Shaping a nanobody against a bacterial DUF2007 protein

A methionine on a helix of the target, a bacterial DUF2007 domain-containing protein, offers a long, flexible, nonpolar side chain for a binder to gather around. The binder here is a nanobody, with residues numbered sequentially along each chain. None of these designs has been made or tested, so all structures and binding effects are predictions.

Target sequence: MSSSEKMVEVYRASGEMQARVIQGLLESYGIPCLLKSDAASSVHAFTVDGMGEVRVMVWESMLDEAEKLIQGKDNG

Starting nanobody: QVQLQESGGGLVQAGGSLRLSCAASGNTSGINIMGWYRQAPGKEREFVAGIIRTVTAYADSVKGRFTISRDNAKNTVYLQMNSLKPEDTAVYYCAALNLRRNLYYWGQGTQVTVSS

This is the structural model for those sequences.
């Protein structure tokens, strides 16, 4: 076991919907994650591209697995 | 180009139910997330519910009353809204997202009005 591992950003979500479902997805596969919000982005979230940035953070050792889950593997 | 078409909005008494639908058409390959936001007069647009594959998420204010579901064969997402309250009155917008490109697509919105 390792106690010195760092958390890294796997995805930068541009709104609450995106952040919440990605967190749920990762956790359903046993990948712990933290959501770190950028407070400056929450005031004007009505553009097409979303204004609320939320950083999804995972342990570095799980980054590759998390990226694959987010980017396209619906059943795997 | 993806187009989103909402339907199912309307006027309902408090305590009632509505079911919203949002059908995606066009180049829908690569759409990962679909869901709903809403905006009441004088307020910011707020998250309501979202779905990726079978994983769902809800705003605290609607949890237990609203249910999101998705029919992948039809590229359609649904929002079942039960136990409606006047505070749920808003324009409800469907949103779809391509995670790889971080591109949002929005519908034109459908009005939900809950009378007391």

That methionine, target M17, starts out against binder I33 in CDR1 and framework residues Y37 and F47. In CDR2, I52, V55 and A57 cover target R20, V21, G24 and L25, while R53 hydrogen-bonds to the backbone of target L69. In CDR3, L99 lies among target Y11, Q18, I22 and I70, and N102 and Y104 both hydrogen-bond to target Q18. Each trial mutates the best design so far, and its mutations carry forward only if it comes out ahead.

Trial 1 makes G35R, G50D and I51D, and comes out far behind in the prediction. The original residues only graze target M17 and V21, and the variant cannot be placed reliably on the target. Three new charges beside a nonpolar patch are probably costly, especially where two replace glycines, which need almost no room.

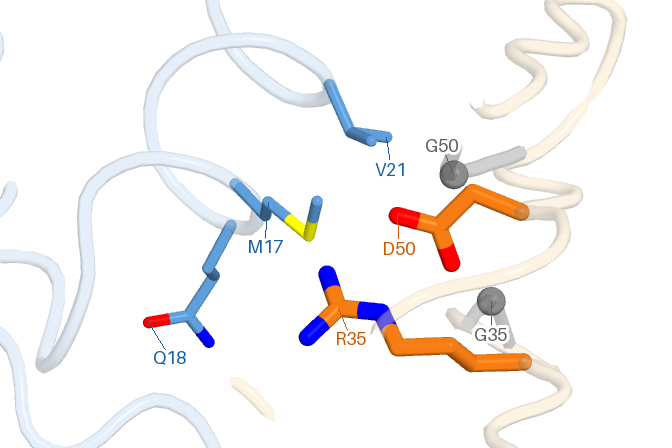
Binder G35R and G50D near target M17, Q18 and V21, with old side chains gray, new ones orange and target residues blue. These views use one predicted model apiece and draw its polar contacts as dashes; the text counts only contacts that most of the models share.

Trial 2 pairs G50L with Y58H and falls far behind. Binder G50 lies close to target M17 and V21, and Y58 brushes target R20, but after mutation no dependable binding mode emerges. Leucine suits nonpolar neighbors chemically, so if position 50 is responsible, size is the likelier problem.

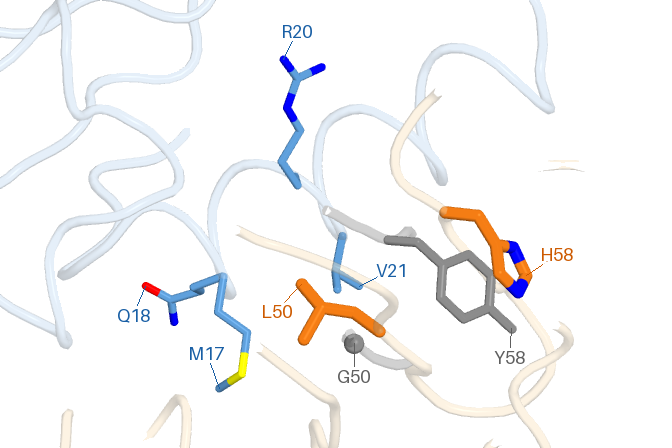
Binder G50L and Y58H with target M17, Q18, R20 and V21.

With I52V and L99W, trial 3 comes out behind. The shorter valine keeps target V21 but loses L25. Tryptophan retains only target I70, giving up leucine's packing against Y11, Q18 and I22 and its backbone hydrogen bond to Y11. Binder R53 and Y104 lose their hydrogen bonds too, suggesting that the large ring may unsettle the wider interface.

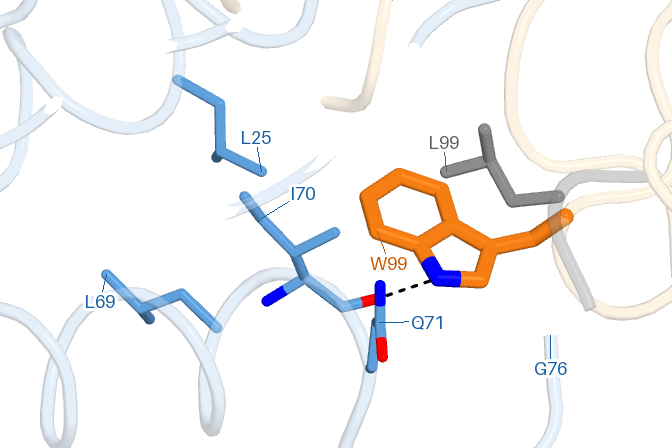
Binder L99W near target L69, I70 and Q71, with the old binder laid onto the new pose.

Trial 4 combines G35F, I51M and A57V, and the prediction puts it behind. Positions 51 and 57 keep their contacts, while F35 presses against target Q18 and the nanobody shifts. It gains contacts with target Y29, I70 and Q71, but binder I33 and Y37 no longer pack against target M17. The added ring plausibly pushes them away.

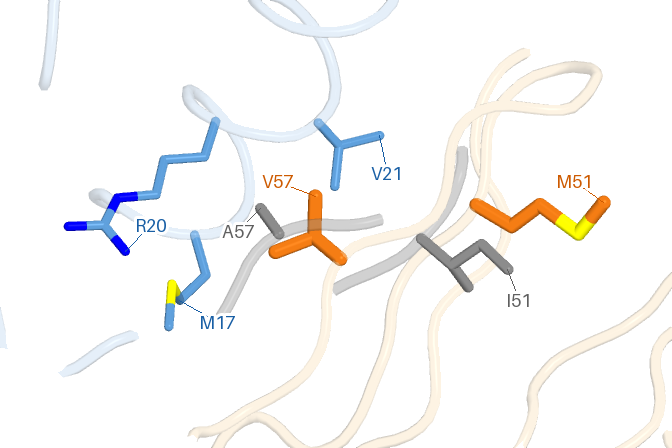
Binder A57V and I51M with target M17, R20 and V21.

In trial 5, R53W and Y104F leave the design behind. The old side chains hydrogen-bond to the target's L69 backbone and to Q18, respectively. Phenylalanine lacks tyrosine's hydroxyl, and tryptophan lacks arginine's flexible reach, so both bonds may be lost, although the modelled complex is too uncertain to show this.

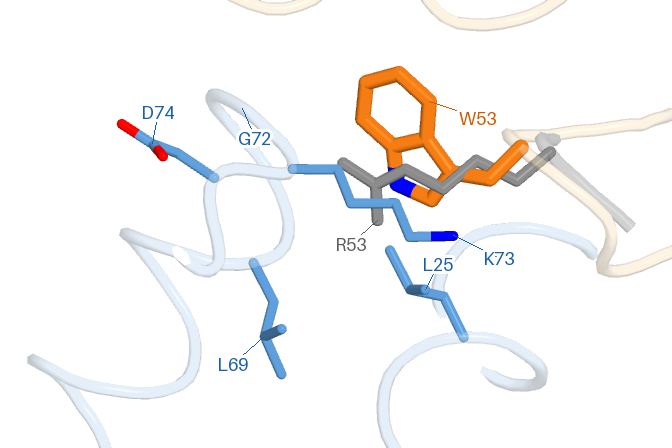
Binder R53W with target L25, L69 and K73.

Trial 6 introduces I52V, N102S and Y104Q and comes out behind. No reliable placement is found, so the new contacts are unknown. Binder N102 had bridged target S14 and Q18 with hydrogen bonds, and serine may be too short to do the same, but the other mutations could matter as much.

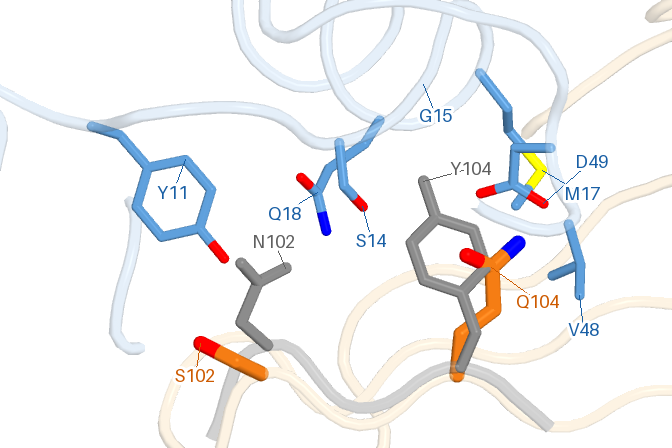
Binder Y104Q and N102S with target S14, Q18 and V48.

Trial 7 makes A57V, Y58L and Y104N, and comes out ahead in the prediction. V57 offers more nonpolar surface to the same target residues, R20 and V21, while L58 has no consistent contact. N104 gives up tyrosine's packing on target S14 and V48 but keeps the hydrogen bond to Q18, suggesting that the ring is dispensable. Binder A95 and L97 now meet target M17, though I33 loses target Q18. All three mutations carry forward, with their separate contributions unresolved.

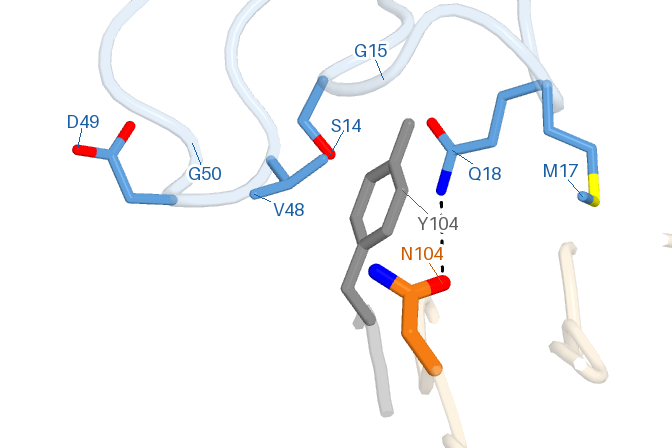
Binder Y104N with target S14, M17, Q18 and V48.

G50M, R53E and N104K put trial 8 behind. M50 packs against target Q18, E53 trades the bond to target L69 for one to Y29, and K104 loses the bond to target Q18. The nanobody shifts, taking its I33 and Y37 off target M17. As in trial 4, filling a glycine position may force the binder to sit differently.

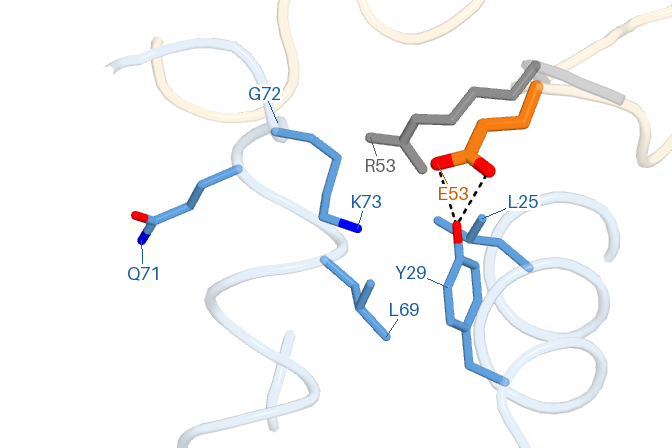
Binder R53E with target L25, Y29 and L69.

Trial 9 tries I52V, R53F and L99M, and lands far behind. Packing largely survives: V52 holds target V21 and L25, F53 meets L25, and M99 lies against target Y11, I22 and I70. Missing are the hydrogen bonds from position 53 to target L69 and from the backbone at 99 to target Y11. Extra nonpolar contact apparently cannot replace them.

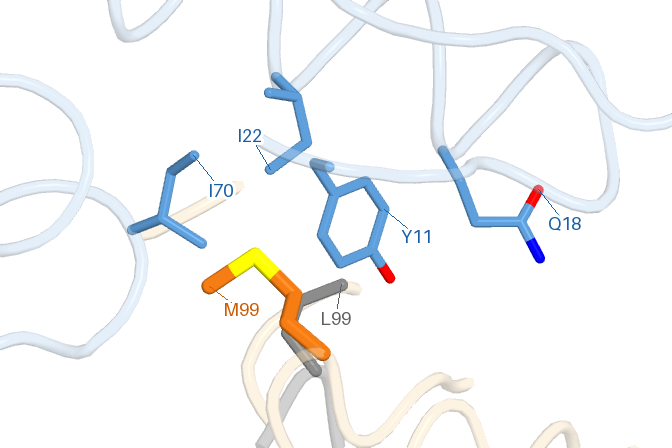
Binder L99M with target Y11, Q18, I22 and I70.

Trial 10 combines I52M, L97A and L103R, and the prediction places it ahead. M52 covers target V21 and L25 as isoleucine did, A97 keeps target Q18 but releases M17, and R103 only brushes Q18. Binder N102 and N104 gain hydrogen bonds to the target backbone at R12 and S14, respectively. A smaller residue at 97 may let CDR3 settle closer, though no variant isolates that effect. All three mutations are kept.

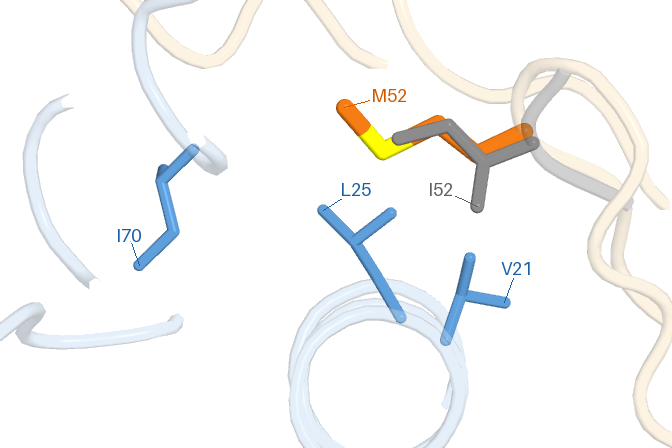
Binder I52M with target V21, L25 and I70.

With L58N, A59S and N104K, trial 11 comes out behind. Position 58 keeps a backbone hydrogen bond to target R20, which S59 now grazes. K104 still bonds to the backbone of target S14, but exchanges the Q18 hydrogen bond for a salt bridge with target D49. Salt bridges compete with water, and this one may be worth less than the bond it replaces.

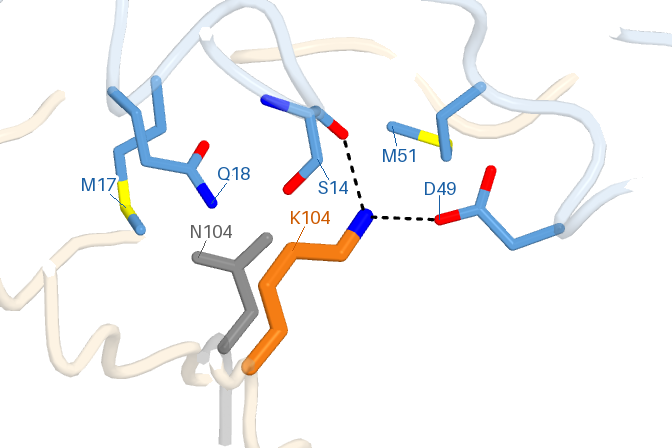
Binder N104K with target S14, Q18 and D49.

Trial 12 brings I31N, G35F and G50V, and trails far behind. Binder I31 has no lasting target contact, but both glycines lie next to target M17. The variant has no trustworthy docked arrangement, consistent with the new side chains crowding the space that the methionine occupies.

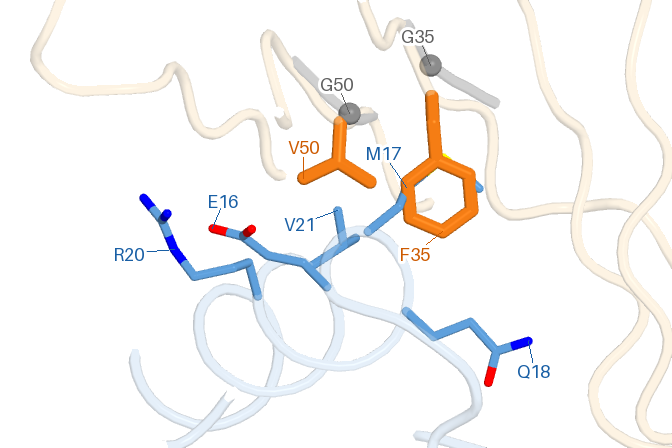
Binder G35F and G50V laid onto the earlier pose, near target M17, Q18 and V21.

In trial 13, R53N, A59E and N98F come out behind. The short N53 loses the bond to target L69 and merely brushes K73, E59 makes no stable contact, and F98 only skims target Y11 and Q18. Binder R100 gains a salt bridge with target D74, but the hydrogen bonds from L58 to target R20 and from N102 to target R12 disappear. The losses seem to outweigh the gains.

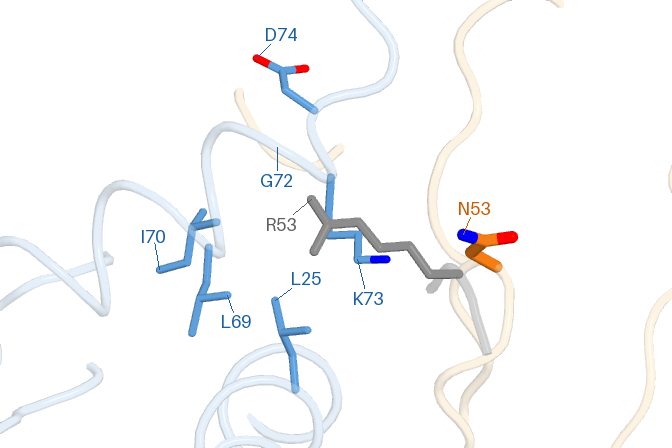
Binder R53N with target L69, K73 and D74.

Trial 14 makes G50Y, M52P and R100W, and the prediction leaves it far behind. Binder M52 had covered target V21 and L25, whereas R100 scarcely reached target Q71. The new complex is too uncertain to read, but tyrosine probably crowds the target helix, and proline may distort the CDR2 backbone.

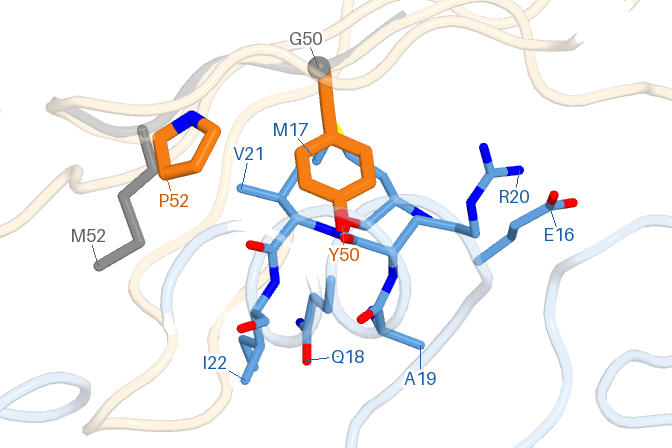
Binder G50Y and M52P laid onto the earlier pose, near target M17, R20 and V21.

A97W, R100Y and N102A send trial 15 far behind. W97 adds packing on target M17 and Y100 on target Q71, but A102 cannot make asparagine's hydrogen bonds to target R12, S14 and Q18. The nanobody shifts, and its Y37 and N104 also lose bonds to the target backbone. Bulk at 97 and the missing amide at 102 could each disrupt this polar network.

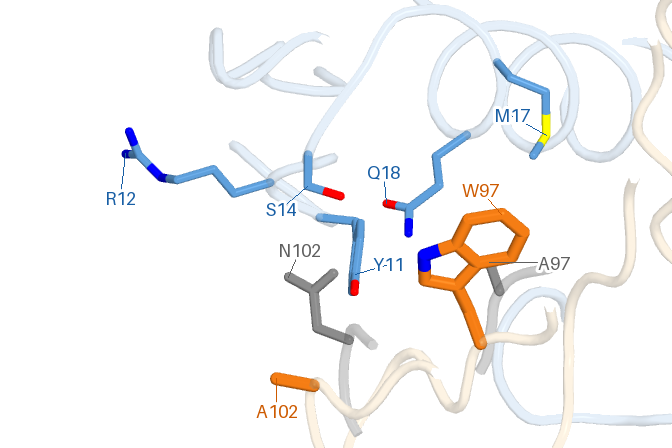
Binder A97W and N102A with target R12, S14, M17 and Q18.

Trial 16 introduces G50Y, A96Y and N104E, and comes out far behind. Two small residues bordering target M17 become large rings, and no convincing complex is predicted. Crowding is a likely cause. Glutamate's charged side chain also cannot donate hydrogen bonds, so it may fail to reproduce asparagine's links to target S14 and Q18.

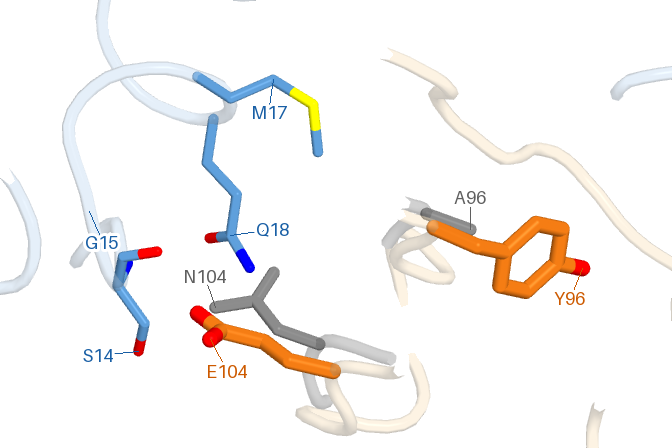
Binder N104E and A96Y laid onto the earlier pose, near target S14, M17 and Q18.

Trial 17 pairs N32D with T54G and comes out ahead in the prediction. Neither position touches the target consistently, before or after, so the contacts do not explain the gain. Both mutations carry forward.

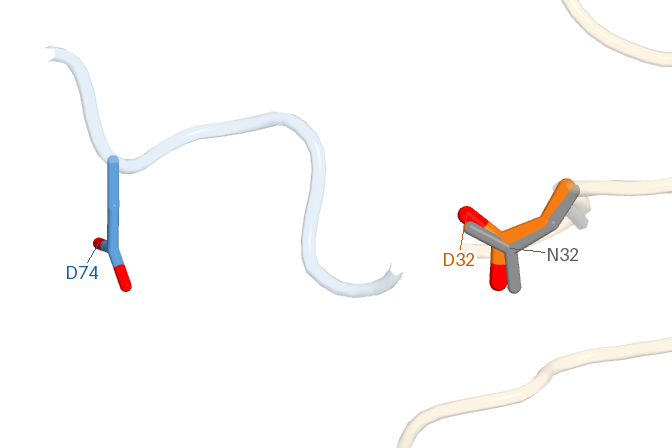
Binder N32D with target D74.

Trial 18 combines G50R, I51V and R53S, and falls far behind. Binder G50 and I51 had lightly touched target V21, and R53 had bonded to the backbone of target L69. The variant cannot be docked with confidence. Arginine is probably too large for position 50, and serine too short to reach from 53.

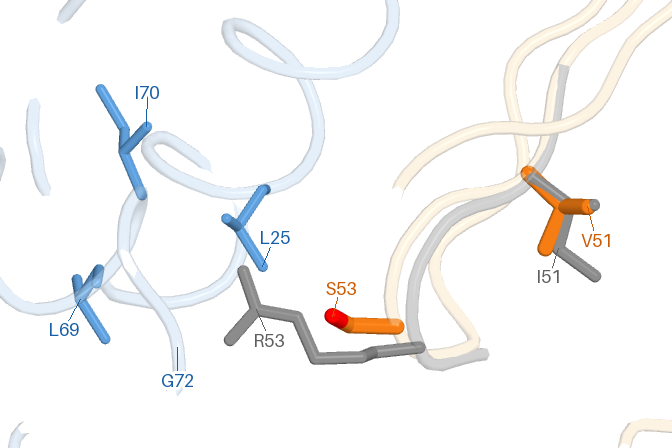
Binder R53S and I51V laid onto the earlier pose, near target L25, L69 and I70.

The best design overall is that of trial 17, carrying N32D, I52M, T54G, A57V, Y58L, L97A, L103R and Y104N. It comes out far ahead of the start in the prediction, and its interface is modelled with confidence.

Final nanobody: QVQLQESGGGLVQAGGSLRLSCAASGNTSGIDIMGWYRQAPGKEREFVAGIMRGVTVLADSVKGRFTISRDNAKNTVYLQMNSLKPEDTAVYYCAAANLRRNRNYWGQGTQVTVSS

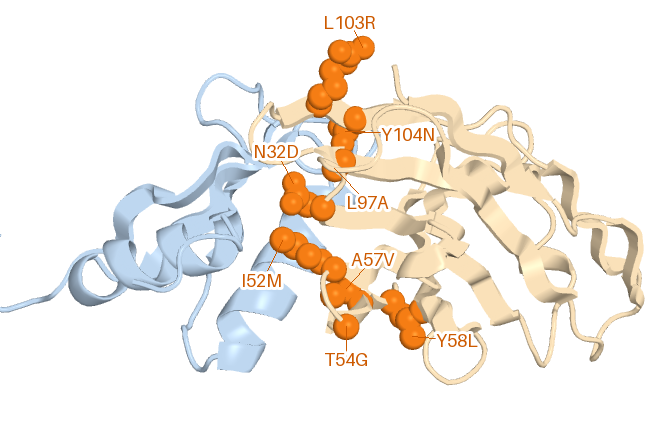
The whole final complex, with the target pale blue, the binder pale orange and side chains that differ from the start as orange spheres.

The predictions favor a binder that surrounds target M17 with nonpolar and aromatic side chains, here I33, Y37, F47 and A95, and keeps glycine at 35 and 50. Every variant that replaces either glycine falls behind and shifts or loses its pose, although other mutations always accompany the change. Along the same helix, target R20, V21, G24 and L25 are well served by moderate nonpolar side chains such as binder M52, V55 and V57. Framework Y37, R45 and W106 cover target M51.

The predictions also favor well-placed hydrogen bonds: arginine at binder 53 to reach the backbone of target L69, and asparagines at 102 and 104 to engage target R12, S14 and Q18. Nearby, the favored design has a small alanine at 97 and a leucine at 99 that packs against target Y11, Q18 and I22 while its backbone bonds to Y11. The changes to avoid are bulk or charge at the two glycines, large rings at binder 96, 97 or 99, and trading these hydrogen bonds for extra packing or a salt bridge.